Side-chain replacements in a nanobody against a Nonomuraea UspA domain protein

The nanobody covered a surface of the Nonomuraea UspA domain-containing protein where a helix, a loop and neighboring strands brought acidic and hydrophobic side chains together. All structures and binding outcomes described here were computed, and none came from an assay.

Target sequence: MPLLVVGYDRHPAAQSALRTAAELADRLRARLLVLHVVDLEDYPIDPDAADWEAWAERAVSAERASAEALLAAHRLPWSFQVDHGEPGRRLLELAARHDALMIVIGVVRHEWGAHLLTGSVAKQLTRHTDRPVLLVPEQHPL

Starting nanobody: QVQLVESGGGLVQAEGSLRLSCLVSGDVFNYIFMGWYRQAPGKQREFVARITSTGRTNYADSVRGRFTISKDNSKKTLYLQMGSLQPEDTAVYYCRLLYDEAYWGQGTQVTVSS

Structure prediction before any mutation:
């Protein structure tokens, strides 16, 4: 069964990417692996364990819930994974581990309209990927 | 499916030592953190220690200097080395993992006799 790896967060561009990946996976009879990459250095600097852990759990839960809501209308197999570090590197590693058909990511419109390959994640993927990369522009709300 | 199984609890005398283990099963590659919590009879569950996937550790003030959290990624196991144990450390100890959601183990009993 083909696999699509989707880089995801709640940013509108990434939501557009997940919707597009889901529609494509339905047509391909593929499964999705939704990857959320966190930056542990962006978590609150307060060393108190309860505040840090509660914030981290809420953040991960919000990302998972958002992905689940977007995929609720689909009957395709999917899973959600979390990683930390550099998003492009983690996507490449995950896609290679699972021999994914392609990697899907969202891009903001100014990056799309001006230079498709100027985003740091998109640039890293296109320079180092051995598989197709689908760049999905944010759908601008009316 | 992710599961956490604690082991290593038991009865120990005051000032003694004990090592808890938590085995992680399932597809967990890069978690956000793992940790230990405890719940004494009639008390709320409380934080004991945390380790992030990058190795950063934090401890509750009540155990700092006596307990050491560590992990072995090759064995998918989290450890809590407990030293200088006191009767107030008596509790059920729970393993916790934050990955794609929060997971809890079933707990292991630690009893420190005076």
């Amino acid at each position: 069964m083909p696999l699509l790896v989707v880089g995801y967060d709640r940013h509108p561009a990434a939501q557009s990417a997940l919707r597009t990946a889901a529609e494509l996976a339905d047509r391909l009879r593929a499964r999705l692996l939704v990857l959320h990459v966190v930056d542990l250095e962006d978590y609150p600097i307060d060393p108190d364990a309860a505040d840090w852990e509660a914030w981290a759990e809420r953040a991960v839960s919000a990302e998972r819930a958002s992905a689940e809501a977007l995929l609720a209308a689909h009957r395709l197999p999917w899973s959600f994974q979390v990683d930390h570090g550099e998003p492009g590197r983690r996507l490449l590693e995950l896609a290679a581990r699972h021999d994914a058909l392609m990697i899907v990511i969202g891009v903001v419109r100014h990056e799309w309209g001006a230079h498709l390959l100027t985003g740091s994640v998109a640039k890293q993927l296109t320079r180092h990927t051995d598989r197709p990369v689908l760049l999905v522009p944010e759908q601008h709300p009316l | 499916q992710v599961q956490l199984v604690e082991s290593g609890g038991g009865l120990v005398q005051a000032e003694g030592s004990l090592r808890l283990s938590c085995l992680v099963s399932g597809d967990v590659f890069n978690y956000i953190f793992m940790g230990w919590y405890r719940q004494a009879p009639g008390k709320q569950r409380e934080f004991v220690a945390r380790i992030t996937s990058t190795g950063r550790t934090n401890y509750a003030d009540s155990v700092r200097g006596r307990f050491t959290i560590s992990k072995d990624n090759s064995k998918k196991t989290l450890y809590l080395q407990m030293g200088s144990l006191q009767p107030e450390d008596t509790a059920v100890y729970y393993c916790r993992l934050l990955y794609d959601e929060a997971y809890w183990g079933q707990g292991t009993q630690v009893t420190v006799s005076s």

Residues are numbered sequentially along each chain, not by an antibody scheme, and belong to the binder unless marked as the target's.

1. R50D replaced a CDR2 arginine that formed a salt bridge with target E53, hydrogen-bonded to the backbone of target A49 and lay against target W52. With R50D in place, the binder was predicted to underperform the starting design. No reliable pose emerged. An aspartate probably turned attraction to target E53 into repulsion.

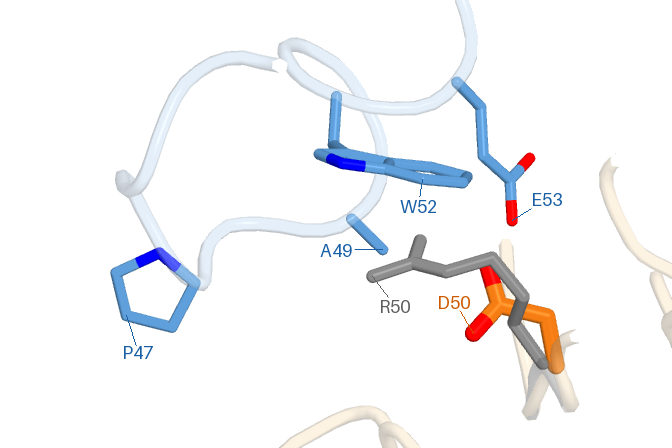
R50D is laid onto the earlier pose, with the old side chain gray, the new one orange and target P47, A49, W52 and E53 blue. Only one of the repeated predictions is pictured each time, with dashes for its possible hydrogen bonds; the description keeps to bonds found in a majority of the models.

2. F29L/Y31L/Y99S/D100R altered CDR1 and CDR3. F29 had touched target R97, Y31 had grazed target H84, Y99 had rested on target Q81 and V82, and D100 had paired with target R64. Taken as a set, the replacements appeared to disfavor modeled binding. The binder could not be placed with confidence. Arginine facing target R64 was a plausible cause, though not an isolated one.

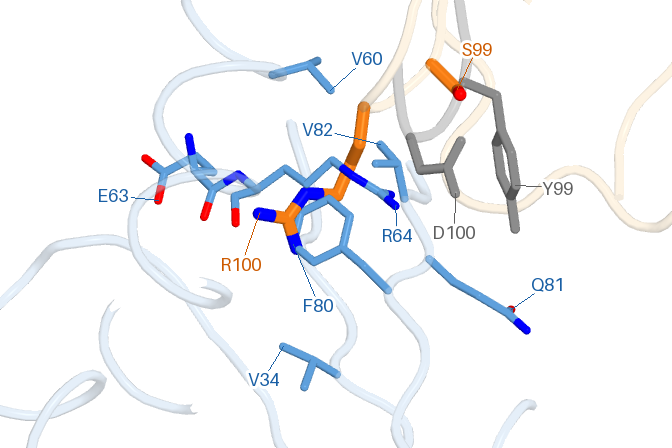
D100R and Y99S are laid onto the earlier pose beside target R64, F80, Q81 and V82.

3. N30L/S53G/T54V/A102E changed N30 and S53, hydrogen-bonded to target D83 and H84 respectively, T54, which brushed target L40 and H84, and A102, which touched target E57. This combination was modeled and appeared to impair binding. The pose was uncertain. Lost hydrogen bonding or a new acid beside target E57 may have contributed.

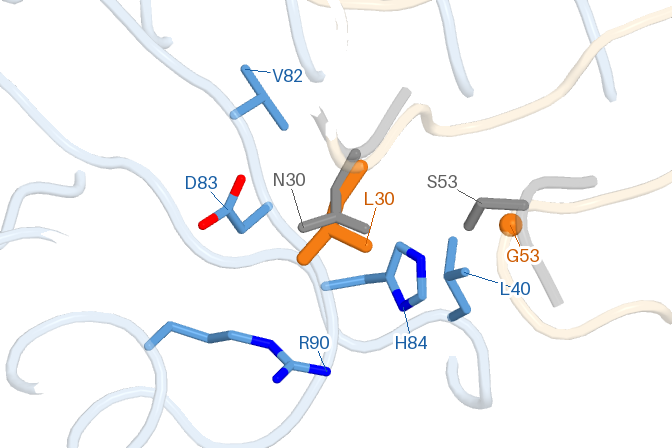
N30L and S53G are shown with target L40, D83 and H84.

4. Y31S removed a CDR1 ring that only grazed target H84. It left the nanobody a stronger predicted binder and was carried forward. S31 made no steady contact, but R56 gained a salt bridge with target D48, Y99 bonded to the backbone of target V82, and I32 traded target Y43 for V60. Some other CDR1 packing was lost. The smaller residue probably let the loops settle differently.

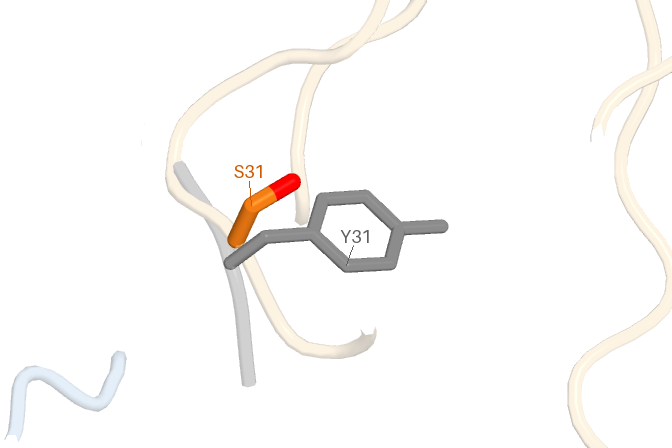
Y31S is shown with no target residue close enough to draw.

5. I32V/R96Y/L98I/Y99L altered the center of the interface. I32 had touched target V38, V60 and V82, R96 had paired with target E53 and E57, L98 had covered target A56 and E57, and Y99 had met target Q81 and V82. Predicted binding under these replacements was probably impaired relative to the best design so far. The pose changed, with Y96 and I98 against target P44 and V32 lacking a steady partner. Losing the salt bridges may have helped dislodge the binder.

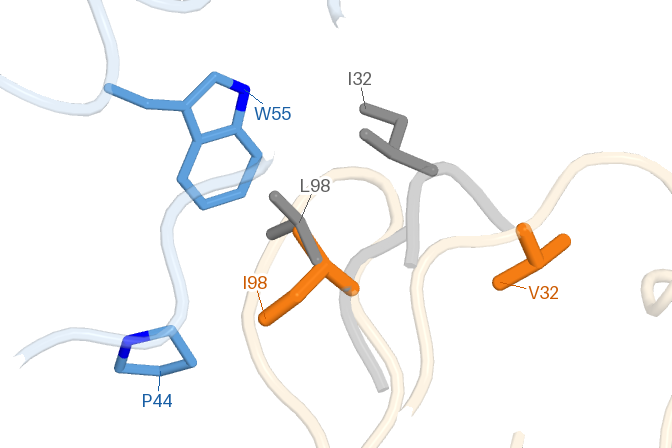
L98I and I32V are shown near target P44 and W55, with the old binder laid onto the new pose.

6. N30S shortened a residue hydrogen-bonded to target D83. With N30S in place, the binder was predicted to outbind the best design so far, and the replacement was kept. S30 hydrogen-bonded to both target D83 and H84 and packed against the former. Its compact hydroxyl side chain seemed to fit this strand better than the amide.

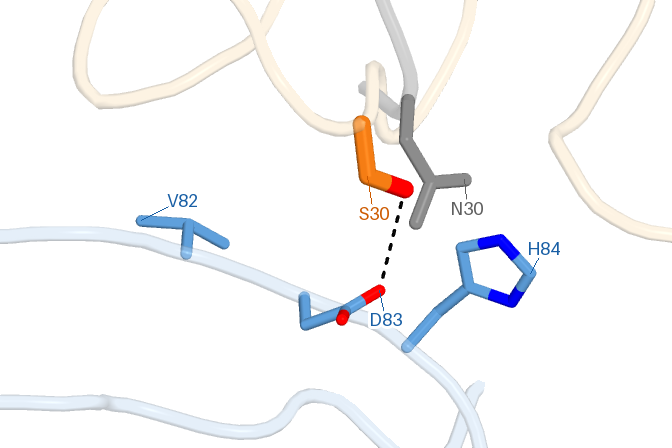
N30S is shown with target V82, D83 and H84.

7. F29G/R50L/N58R/Y99P replaced residues touching target Q81, E53, D48 and V82, respectively. Taken together, they appeared to strongly disfavor computed binding. No dependable pose was found. Leucine could not keep the salt bridge to target E53, and proline may have distorted CDR3, but these effects were not separated.

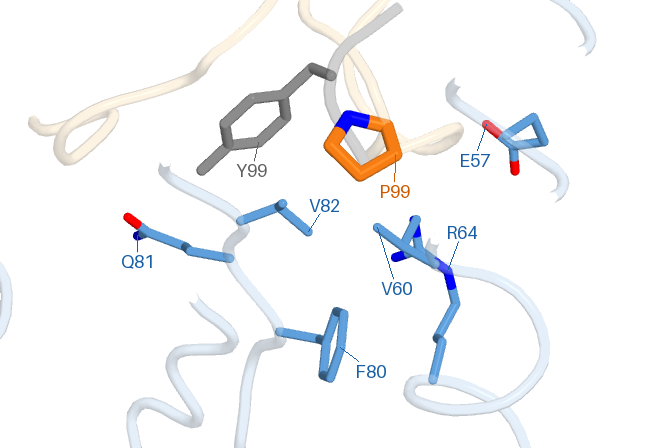
Y99P is shown with target V60, F80, Q81 and V82.

8. F33Y added a hydroxyl to the ring lying against target W52 and E53. Modeled alone, it appeared to impair binding. Y33 kept those contacts and hydrogen-bonded to target E57, while framework Y37 lost its packing against target E53. In this background, the new bond may not have repaid the disturbance nearby.

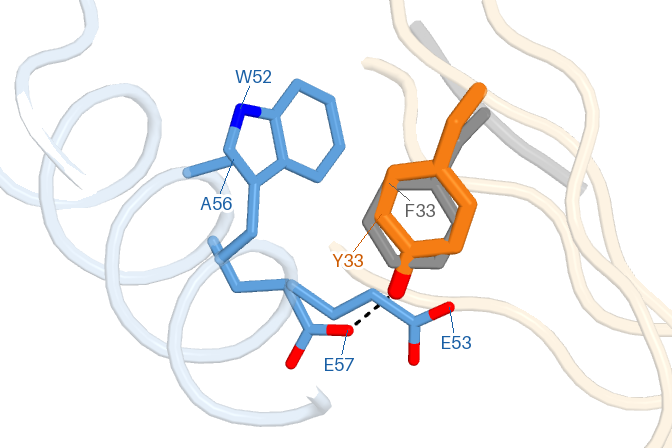
F33Y is shown with target W52, E53, A56 and E57.

9. F33E/R50I/D100T/A102T changed F33 and R50, both against target W52 and E53, along with D100, paired with target R64, and A102, beside target E57. The set left the nanobody a far weaker predicted binder, without a credible pose. Removing salt bridges while putting an acid near target E53 probably combined several penalties.

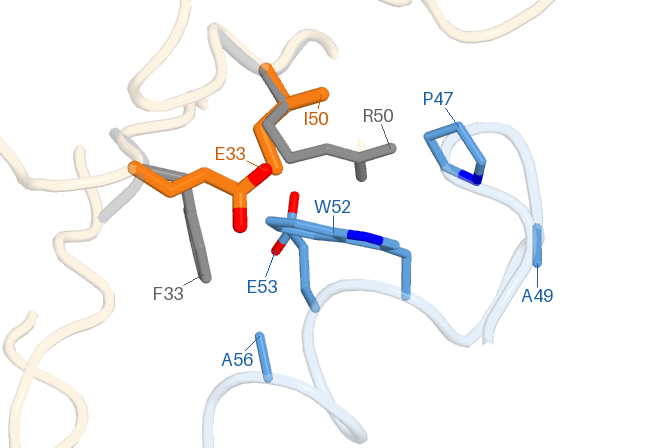
F33E and R50I are laid onto the earlier pose beside target A49, W52 and E53.

10. F29Y/S53A/N58S/A102D replaced residues touching target Q81, H84, D48 and E57, respectively. Computed binding under these replacements was impaired. Each position kept its partner, but D102 put negative charge close to target E57, which lost its salt bridge with binder R96. Repulsion was the likeliest explanation, although A102D was not tried alone.

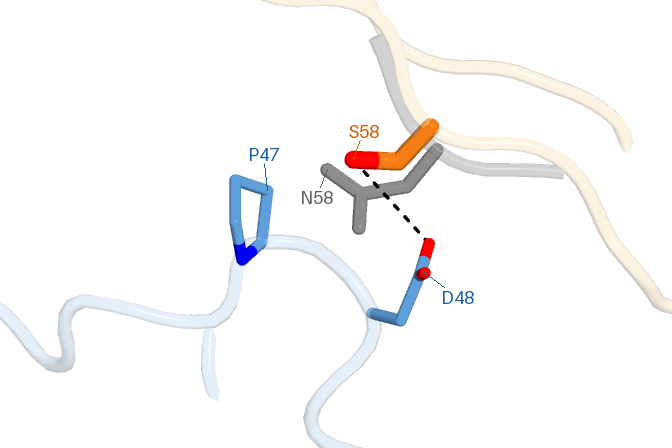
N58S is shown with target P47 and D48.

11. S30D replaced the serine hydrogen-bonded to target D83 and H84. With S30D in place, the binder was predicted to fall far below the best design so far. D30 made only a backbone hydrogen bond to target H84. Its carboxylate was probably repelled by target D83, which had accommodated neutral asparagine and serine.

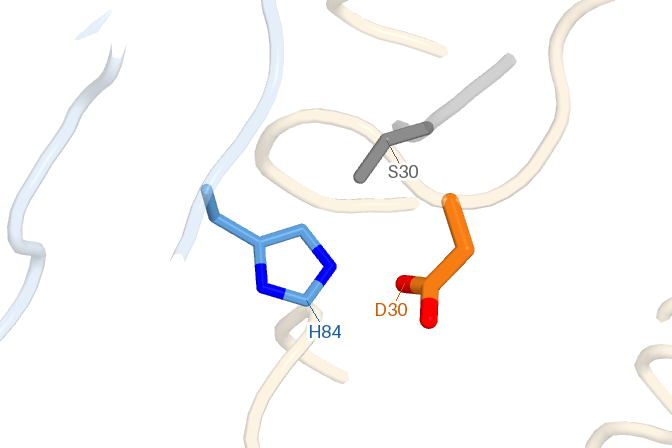
S30D is shown near target H84, with the old binder laid onto the new pose.

12. R50Y/N58K/L98Y/Y99W changed the polar partners of target E53 and D48, plus L98 on target A56 and E57 and Y99 on target V82. As a group, the replacements appeared to disfavor modeled binding severely. The pose was unresolved. Loss of the R50 charge and crowding by larger CDR3 side chains were both possible causes.

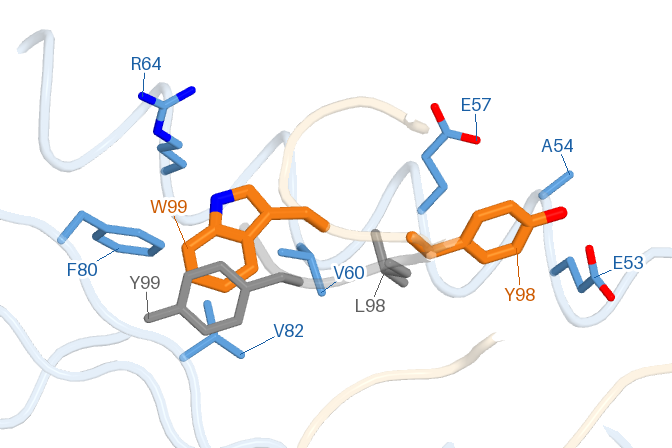
L98Y and Y99W are laid onto the earlier pose beside target E57, V60 and V82.

13. F29S/F33Y/T52I/R56H changed F29 on target Q81, F33 on target W52 and E53, T52 on target L40 and W52, and R56 on target P47. The modeled combination appeared to enhance binding and became the best design so far. The S29 backbone hydrogen-bonded to target H84, Y33 to target E57 and H56 to target D48, while I52 packed against target P47 and W52. Y37 again lost its packing. Since F33Y alone had been unfavorable, its companions probably supplied the gain or helped accommodate it.

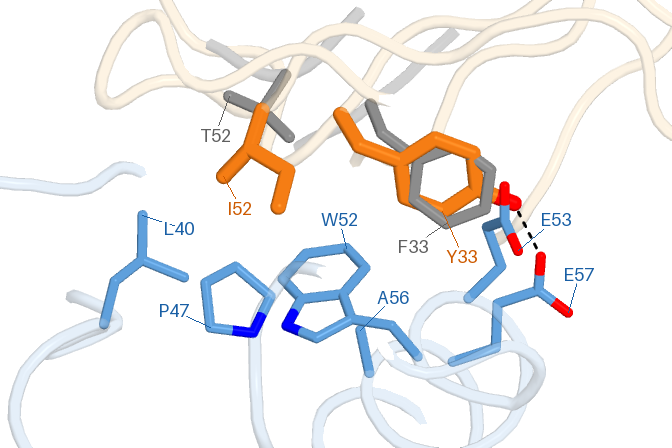
F33Y and T52I are shown with target P47, W52, E53 and E57.

14. T54N replaced a CDR2 threonine resting on target L40. It left the nanobody a weaker predicted binder. N54 still touched that leucine, but contacts shifted elsewhere, and R50 lost its bond to the backbone of target A49. Threonine's methyl group probably suited the hydrophobic neighbor better than an amide did.

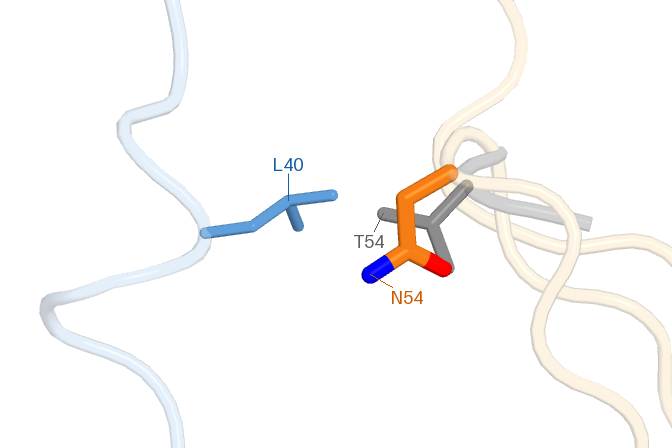
T54N is shown with target L40.

15. S53G/Y99S/E101Q/A102P changed S53 on target H84, Y99 on target V82, E101, salt-bridged to target R64, and A102 on target E57. Predicted binding under these replacements was improved, and all were kept. G53 and S99 made only glancing contacts, Q101 had no steady partner, and P102 stayed against target E57. Elsewhere, S30 gained packing with target D83 and I52 with target L40. The contacts did not clearly explain the gain, which may have reflected loop shape.

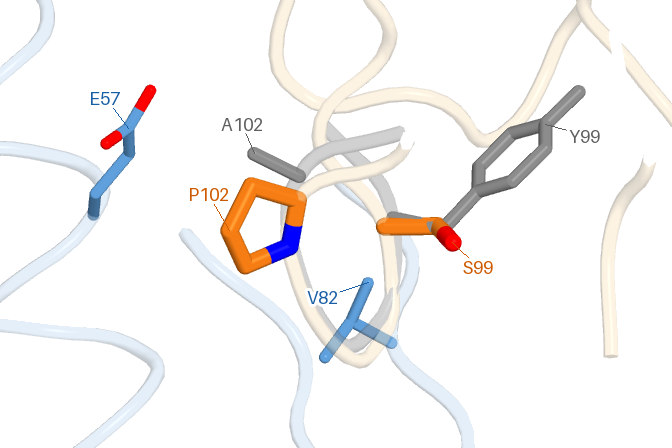
Y99S and A102P are shown with target E57 and V82.

16. S29Q/R50L/G53N/H56V changed S29, backbone-bonded to target H84, R50, bonded to target P47, A49 and E53, G53, skimming target L40 and H84, and H56, bonded to target D48. With these in place, the binder was predicted to greatly underperform the best design so far. No trustworthy pose remained. Hydrophobic residues at 50 and 56 probably stripped polar links to the target's loop and helix.

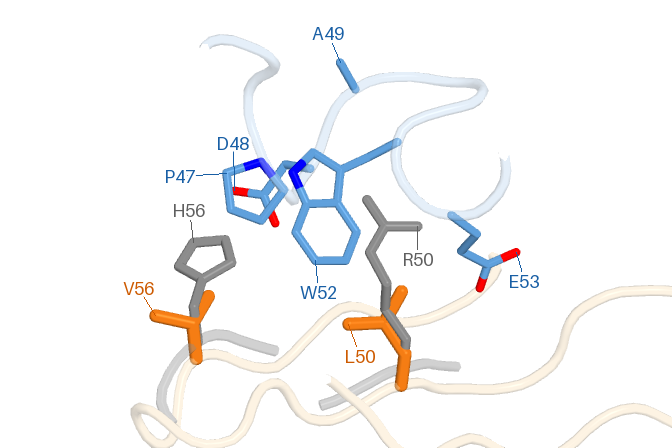
R50L and H56V are shown with target P47, D48, A49, W52 and E53.

The best design overall was variant 15, carrying F29S/N30S/Y31S/F33Y/T52I/S53G/R56H/Y99S/E101Q/A102P. It was predicted to bind far better than the start, with a confidently modeled interface.

Final nanobody: QVQLVESGGGLVQAEGSLRLSCLVSGDVSSSIYMGWYRQAPGKQREFVARIIGTGHTNYADSVRGRFTISKDNSKKTLYLQMGSLQPEDTAVYYCRLLSDQPYWGQGTQVTVSS

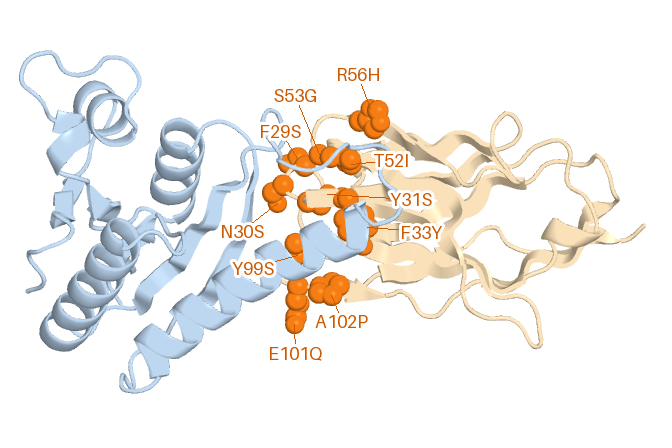
The final complex is shown with the target pale blue, the binder pale orange and side chains that differ from the start as orange spheres.

The predictions favored a binder that met the target's acidic helix with arginines: R50 against target E53 and R96 against target E57. Every variant lacking R50 fared worse, although only R50D isolated that position. D100 supplied the opposite pairing, with target R64. The favored packing came from an aromatic ring at 33 and isoleucine at 52 around target W52, I32 on target V38 and V82, T54 on target L40, and L98 on the helix. H56 and N58 added hydrogen bonds to target D48.

Near target D83 and H84, the predictions favored small neutral residues, with serine at 30 and at 31 each supported by a single replacement. S29, I52, G53, H56, S99, Q101 and P102 were supported only in combinations, and tyrosine at 33 only alongside other changes. The models argued against acids at 30 and 50, probably also at 33 and 102, and against asparagine at 54.